The target is the bacterial mRNA interferase HigB.

Target sequence: MQIIARRTLKAFWDVHPDAETPLAVWFKRVEKADWSGPQDVKDMFGSADFVADDRVIFNIGGNKYRLIVRVSYPFKRVMIKFVGTHKEYDKINPETV

Starting minibinder sequence: PSLPVKRELRRLLRQVRALTRKVKAAGEPDYRGAREAVRKGERAFQLIDKHDFSDAAIDAVFDAASALHKVLVAKGIAHVFKEVLQ

Backbone model:
């Protein structure tokens, strides 16, 4: 998958240093992946949650961080919609970020 | 957005344009599915042509991609995605 954009994750872990390793691991795994549908995502990330408009919510660094993406399975692309702390996630609507 | 994000959006736009042309050329317009897919593709072009590289413009590209893919699957020519993306 092609990810839009790595710099969004870098900007986040520059402020949250303990997010770097788990986000970098997530990024490398997704970059090498070839997802044809939501089941492929669930097979790779068993704790992934799925919401409207091909949005996927990942748990990063245990329960510390949330990552929300939008996936285009036909275009093999992942757009980063949100990355934040658990507290920041409680303040947003995953379906509309 | 940053310059790398703008380059990626332009690449996505070229792919959406190529797929839109193939949907138009694939036969008689299916009034429901094909017309909607073409309209979504044209909306994405308008946003990018106005230099709108916001999340809304990226979402419009993703919406167009989903609609075009559905039409190509319904016409039995989903392999066209691979030809355009490679």
């Amino acid at each position: 998958m092609q990810i839009i954009a790595r710099r969004t994750l870098k900007a986040f872990w520059d402020v949250h240093p303990d997010a770097e390793t788990p986000l970098a691991v997530w990024f490398k795994r997704v970059e090498k992946a070839d997802w044809s549908g939501p089941q492929d995502v669930k097979d790779m990330f068993g704790s992934a949650d799925f919401v409207a408009d091909d949005r996927v919510i990942f748990n990063i660094g245990g329960n510390k961080y949330r990552l929300i993406v939008r996936v285009s399975y036909p275009f093999k692309r992942v757009m980063i919609k949100f990355v934040g702390t658990h507290k920041e996630y409680d303040k947003i609507n995953p379906e509309t970020v | 957005p940053s310059l790398p994000v703008k380059r990626e959006l332009r690449r996505l736009l070229r792919q959406v344009r190529a797929l839109t042309r193939k949907v138009k050329a694939a036969g008689e317009p299916d009034y429901r599915g094909a017309r909607e897919a073409v309209r979504k593709g044209e909306r994405a072009f308008q946003l990018i042509d106005k230099h709108d590289f916001s999340d809304a413009a990226i979402d419009a590209v993703f919406d167009a991609a989903s609609a075009l893919h559905k039409v190509l699957v319904a016409k039995g020519i989903a392999h066209v995605f691979k030809e355009v993306l490679q």

All structures and outcomes described here were predicted by a structural model, and none was checked by experiment.

The first step made the substitution D49E in binder helix 2, where the aspartate had no stable contact with the target. It was predicted to be tolerated. The longer glutamate found no partner either, and the starting design remained the running best.

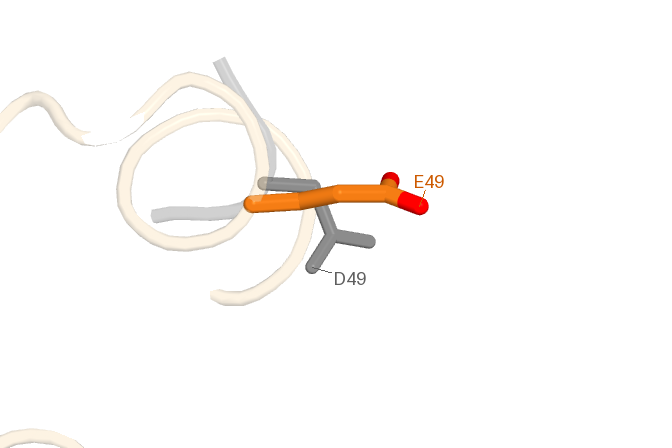
D49E is shown with the old side chain in gray and the new one in orange, with no target residue (blue in the close-ups) near enough to draw. The close-ups each come from a single predicted structure, whose polar contacts are dashed; the text follows the consensus of the predictions, so the two can differ.

E28R reversed the charge of a binder loop residue that lay outside the interface. By the model, the variant was about as likely to bind as the running best, and it was not kept. The arginine also stayed clear of the target, which probably explains why its charge mattered little.

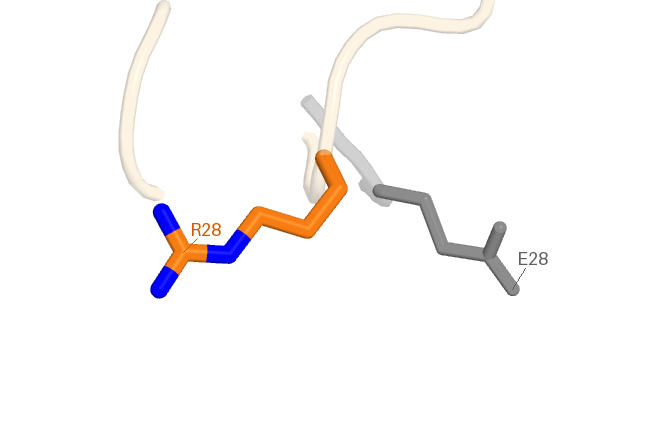
E28R is shown with the old binder overlaid on the new pose and no target residue in range.

In binder helix 3, H69E replaced a histidine that rested against target P74. Predicted binding was essentially unchanged, so the histidine stayed. Glutamate leaned on the same proline, suggesting that this contact did not require a ring.

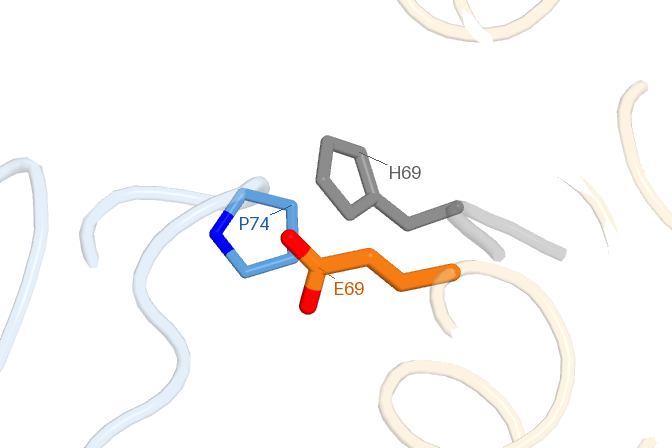
H69E is shown beside target P74.

The next step, D55Y, put an aromatic side chain in place of a helix 3 aspartate that lay against target M79. The substitution was predicted to be neutral and was set aside. Tyrosine gave up M79 and formed a hydrogen bond with target T8, perhaps an even trade.

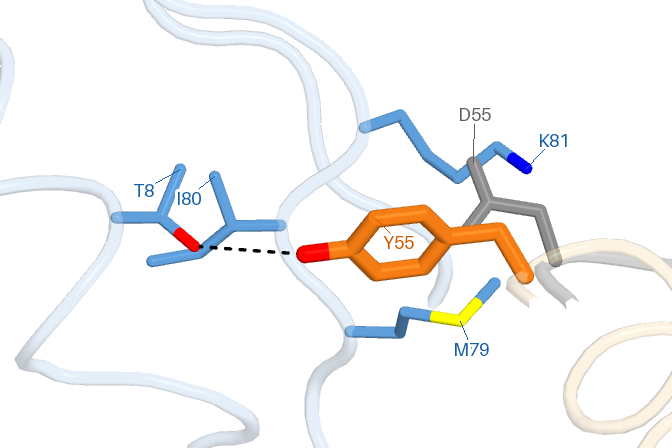
D55Y is shown with target T8, M79, I80 and K81.

I48V trimmed one carbon from a binder helix 2 residue that had no lasting contact with the target. This design was far more likely to bind, by the model, and became the running best. The valine made no steady contact either, but the interface changed elsewhere. Binder L9 met target I4, and binder D59 gained a salt bridge to target R55. On the other hand, binder D63 came near the like charge of target D53, binder E8 lost its salt bridge to target R77, and binder D55 left target M79. Altered packing between the helices may have adjusted the fit, although these mixed changes do not clearly explain so large a gain.

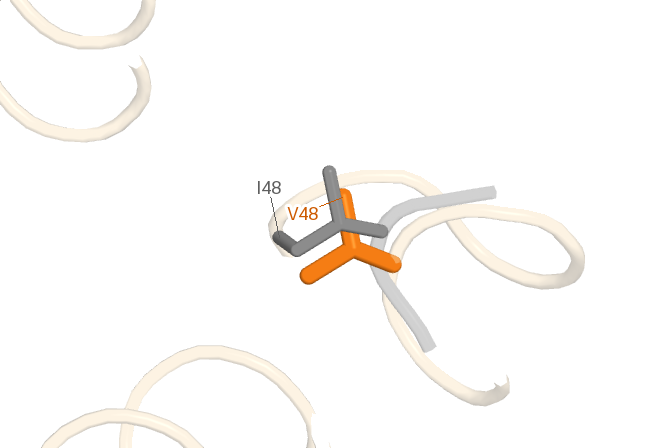
I48V is shown with the old binder superimposed on the new pose and no target residue nearby.

With V48 in place, Y31E exchanged a helix 2 tyrosine, which did not engage the target, for an acid. The result was expected to be neither a stronger nor a weaker binder, and Y31 was retained. The glutamate likewise sat outside the interface.

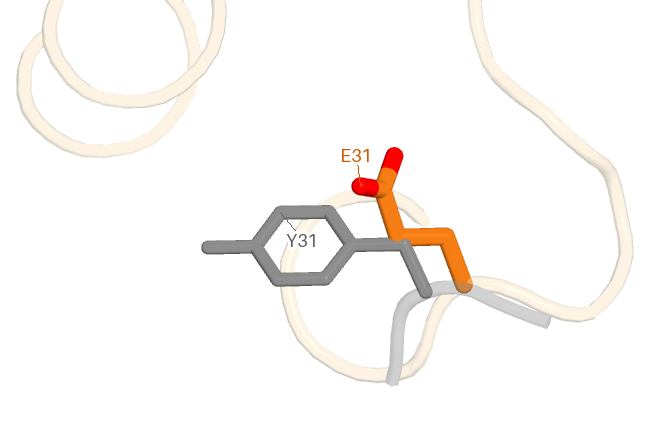
Y31E is shown without target residues, as none lay close enough.

H69E was then tried on the design carrying V48, in which the histidine still touched target P74. It was again predicted to be tolerated and was not adopted. As before, glutamate preserved the contact with the proline.

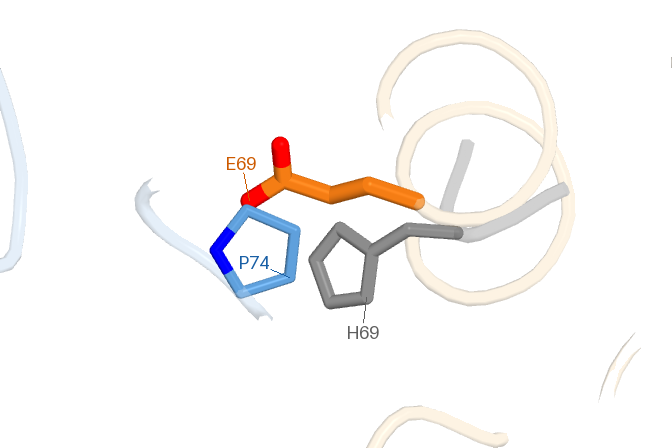
H69E is shown with P74 of the target.

In binder helix 1, R11S removed an arginine that hydrogen-bonded to target Q2 while sitting near the positive charge of target R77. The modelled likelihood of binding stayed about level, and the running best stood. Serine formed a hydrogen bond with R77 instead. That bond and the relief from repulsion may have balanced the loss of Q2.

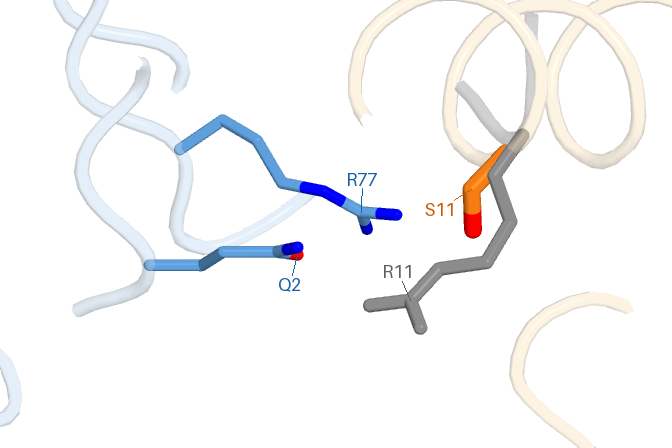
R11S is shown with target Q2 and R77.

V5A shortened a helix 1 side chain that lay against target R7 in the running best. It was predicted to leave binding much as it was and was not carried forward. The alanine only grazed target I4 and A5, so the valine's contact had probably contributed little.

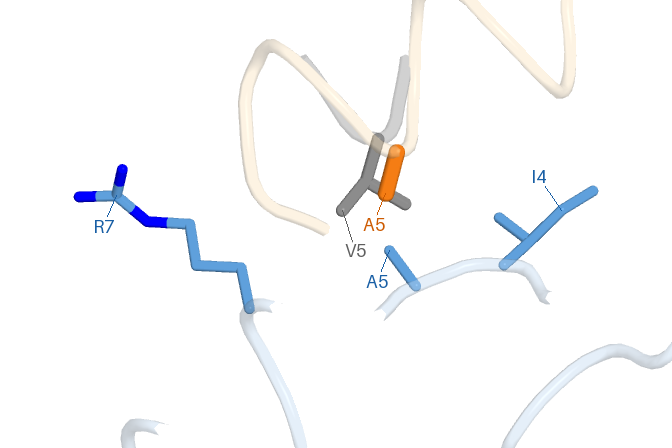
The binder's V5A is shown with target I4, A5 and R7.

L12D introduced a charge where a helix 1 leucine had nestled against target F75 and R77. The substitution was predicted to be severely damaging and was rejected. Aspartate still touched F75 and even formed a salt bridge with R77. Among other rearrangements, however, binder L19 lost contact with F75 and binder Q15 lost a hydrogen bond to R77. The cost of partly burying a carboxylate beside an aromatic ring probably outweighed the new ion pair.

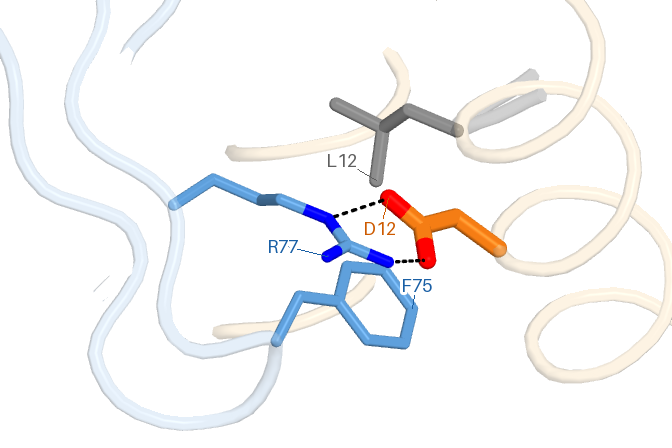
L12D is shown with target F75 and R77.

L12A replaced the same leucine, the neighbor of target F75 and R77, with a small nonpolar residue. This variant was expected to be a weaker binder, so L12 stayed. Alanine reached R77 but no longer F75. Together, the two substitutions suggested that this pose relied on hydrophobic bulk against F75, with its removal being costly and its replacement by an acid more so.

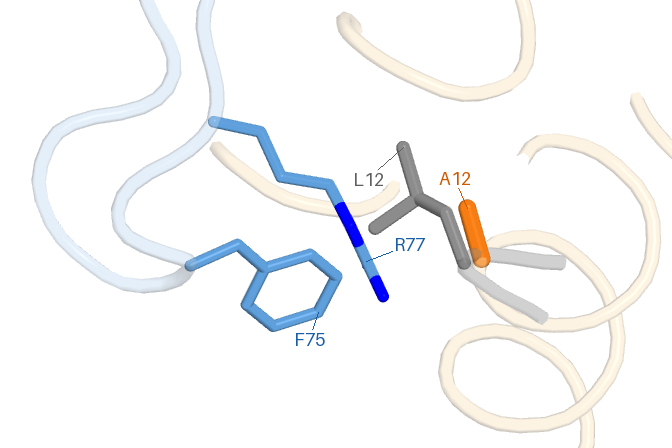
L12A is shown next to F75 and R77 of the target.

In binder helix 4, F81Y added a hydroxyl to a ring that sat against target P74 and F75. The model made this design about as likely to bind as the running best, which kept its phenylalanine. Tyrosine held no steady contact with the target, hinting that the contacts at this position were dispensable.

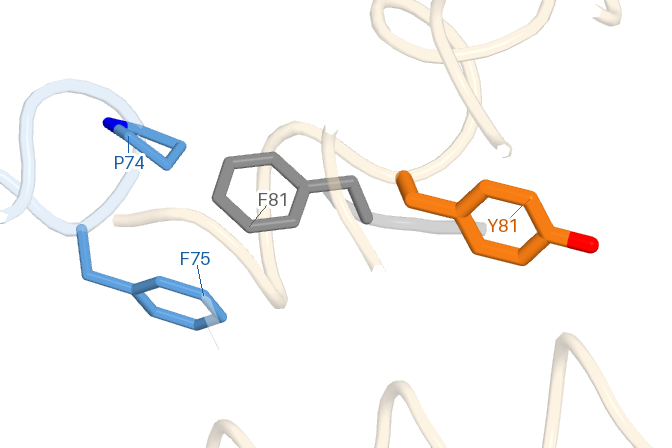
F81Y is shown with target P74 and F75.

A57S added a hydroxyl to a helix 3 alanine that had no regular partner on the target. It was predicted to strengthen binding greatly and joined I48V in the running best. The serine itself did not engage the target, but the binder shifted its pose. In helix 1, E8 and L9 left target I4, and R11 moved away from the like charge of target R77. Helix 2 came into the interface, with binder E42 forming a salt bridge to R77 and binder F45 settling against target F75 and R77. The gain probably came from giving that patch an acid and an aromatic partner, though the contacts do not reveal why serine prompted the shift.

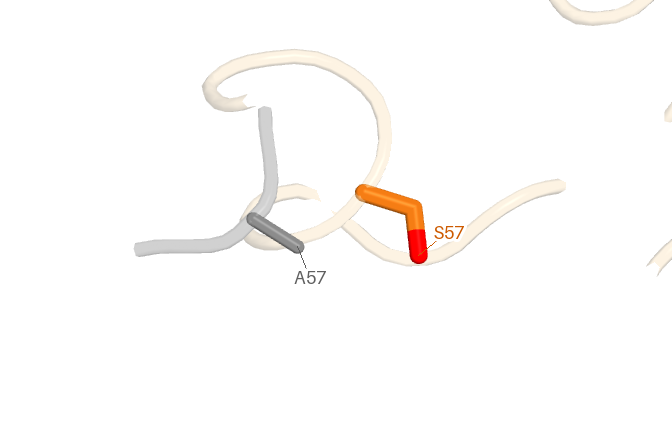
A57S is shown with no target residue close enough to include.

A65G removed a helix 3 methyl group that touched target F75. This step was predicted to be tolerated, and the running best did not change. Glycine only brushed F75, so the methyl seemed a minor part of the packing around that ring.

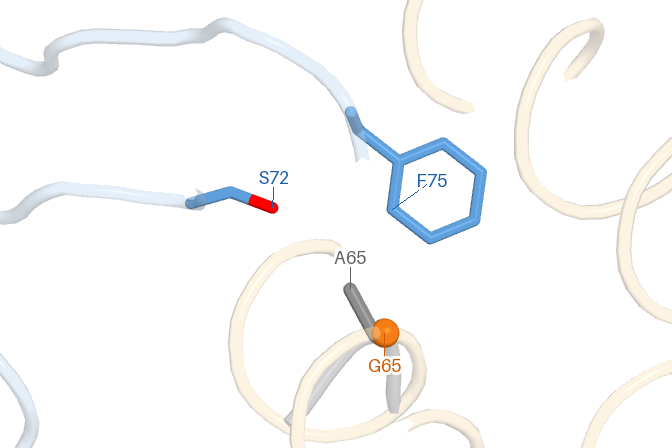
A65G is shown with target S72 and F75.

D49L replaced the helix 2 aspartate, which by now lay against target Q2 and formed a salt bridge with target R77. By the model, the variant was far less likely to bind, and it was discarded. Leucine found no stable contact, and the pose shifted. Binder E42 lost its salt bridge to R77, binder F45 left target F75 and R77, and helix 1 returned to target I4 and F75. The acid probably helped anchor helix 2. The neutral result for D49E was compatible with this, since it kept the charge and was tested before this position engaged the target.

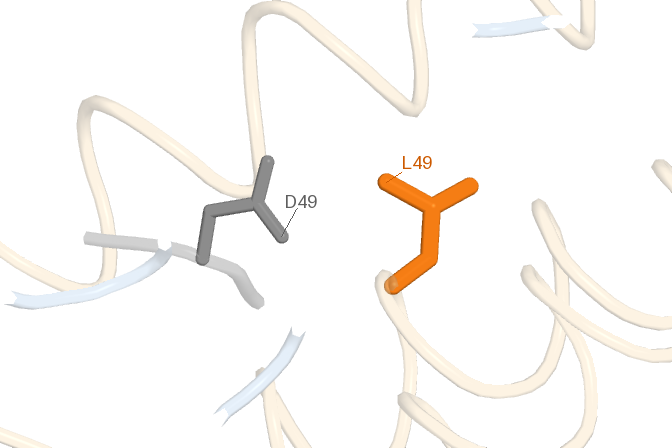
D49L is shown with the old binder overlaid on the new pose and no target residue within reach.

V48A further shortened a helix 2 side chain that now made glancing contact with target I4. It was predicted neither to strengthen nor to weaken binding, and valine was kept. Alanine skimmed I4 in much the same way, suggesting that further trimming offered nothing in this pose.

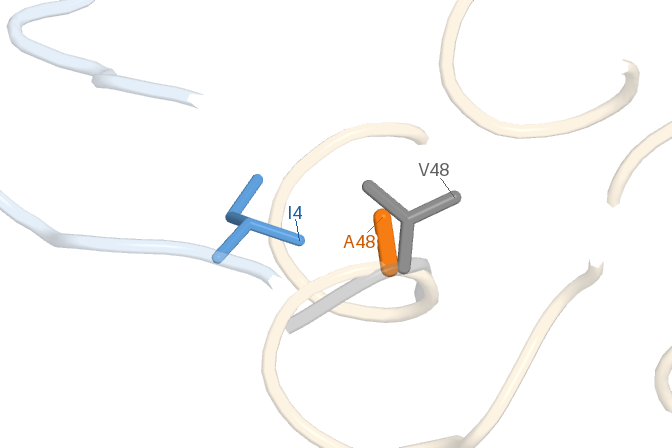
V48A is shown beside target I4.

The best design overall carried I48V and A57S. It was expected to be a far stronger binder than the starting design, and its interface was modelled with confidence.

Final sequence: PSLPVKRELRRLLRQVRALTRKVKAAGEPDYRGAREAVRKGERAFQLVDKHDFSDASIDAVFDAASALHKVLVAKGIAHVFKEVLQ

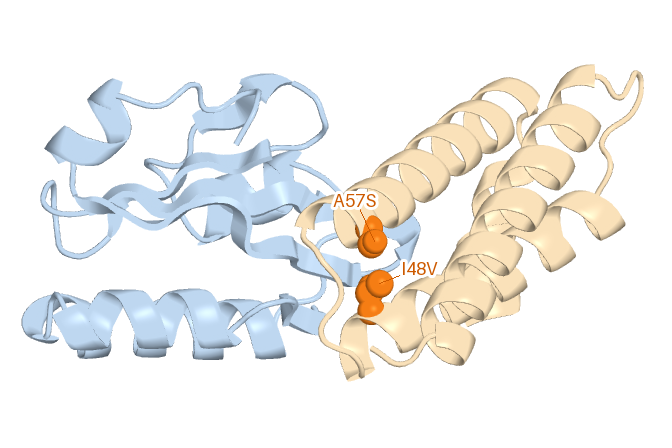
The final complex is shown with the target in pale blue, the binder in pale orange, and the I48V and A57S side chains as orange spheres.

Overall, the predictions favored a binder that covered HigB's exposed nonpolar side chains and met its basic ones with acids. On helix 3, the aromatic F62 lay across target strand residues I4, R70, V71, S72, R77 and M79, with the aliphatic I58 beside it on I4 and M79. Binder D59 paired with target R70 and K81, binder D63 with R70, and the binder's loop residue D52 with target R7. On helix 2, F45 covered target F75 and R77, while E42 and D49 both formed salt bridges to R77. Of these binder positions only 49 was substituted, so the needs of the others were inferred from contacts alone. Binder A65, H69, F81 and L85 lined the target's P74 and F75 patch, and the first three tolerated the substitutions tried.

The model disfavored replacing the acid at binder position 49 with leucine once helix 2 was engaged. While helix 1 faced target F75, it also disfavored a small or acidic residue at binder position 12. It favored a small nonpolar side chain at binder position 48 and serine at 57, both of which appeared to act indirectly, by changing how the helices met the target.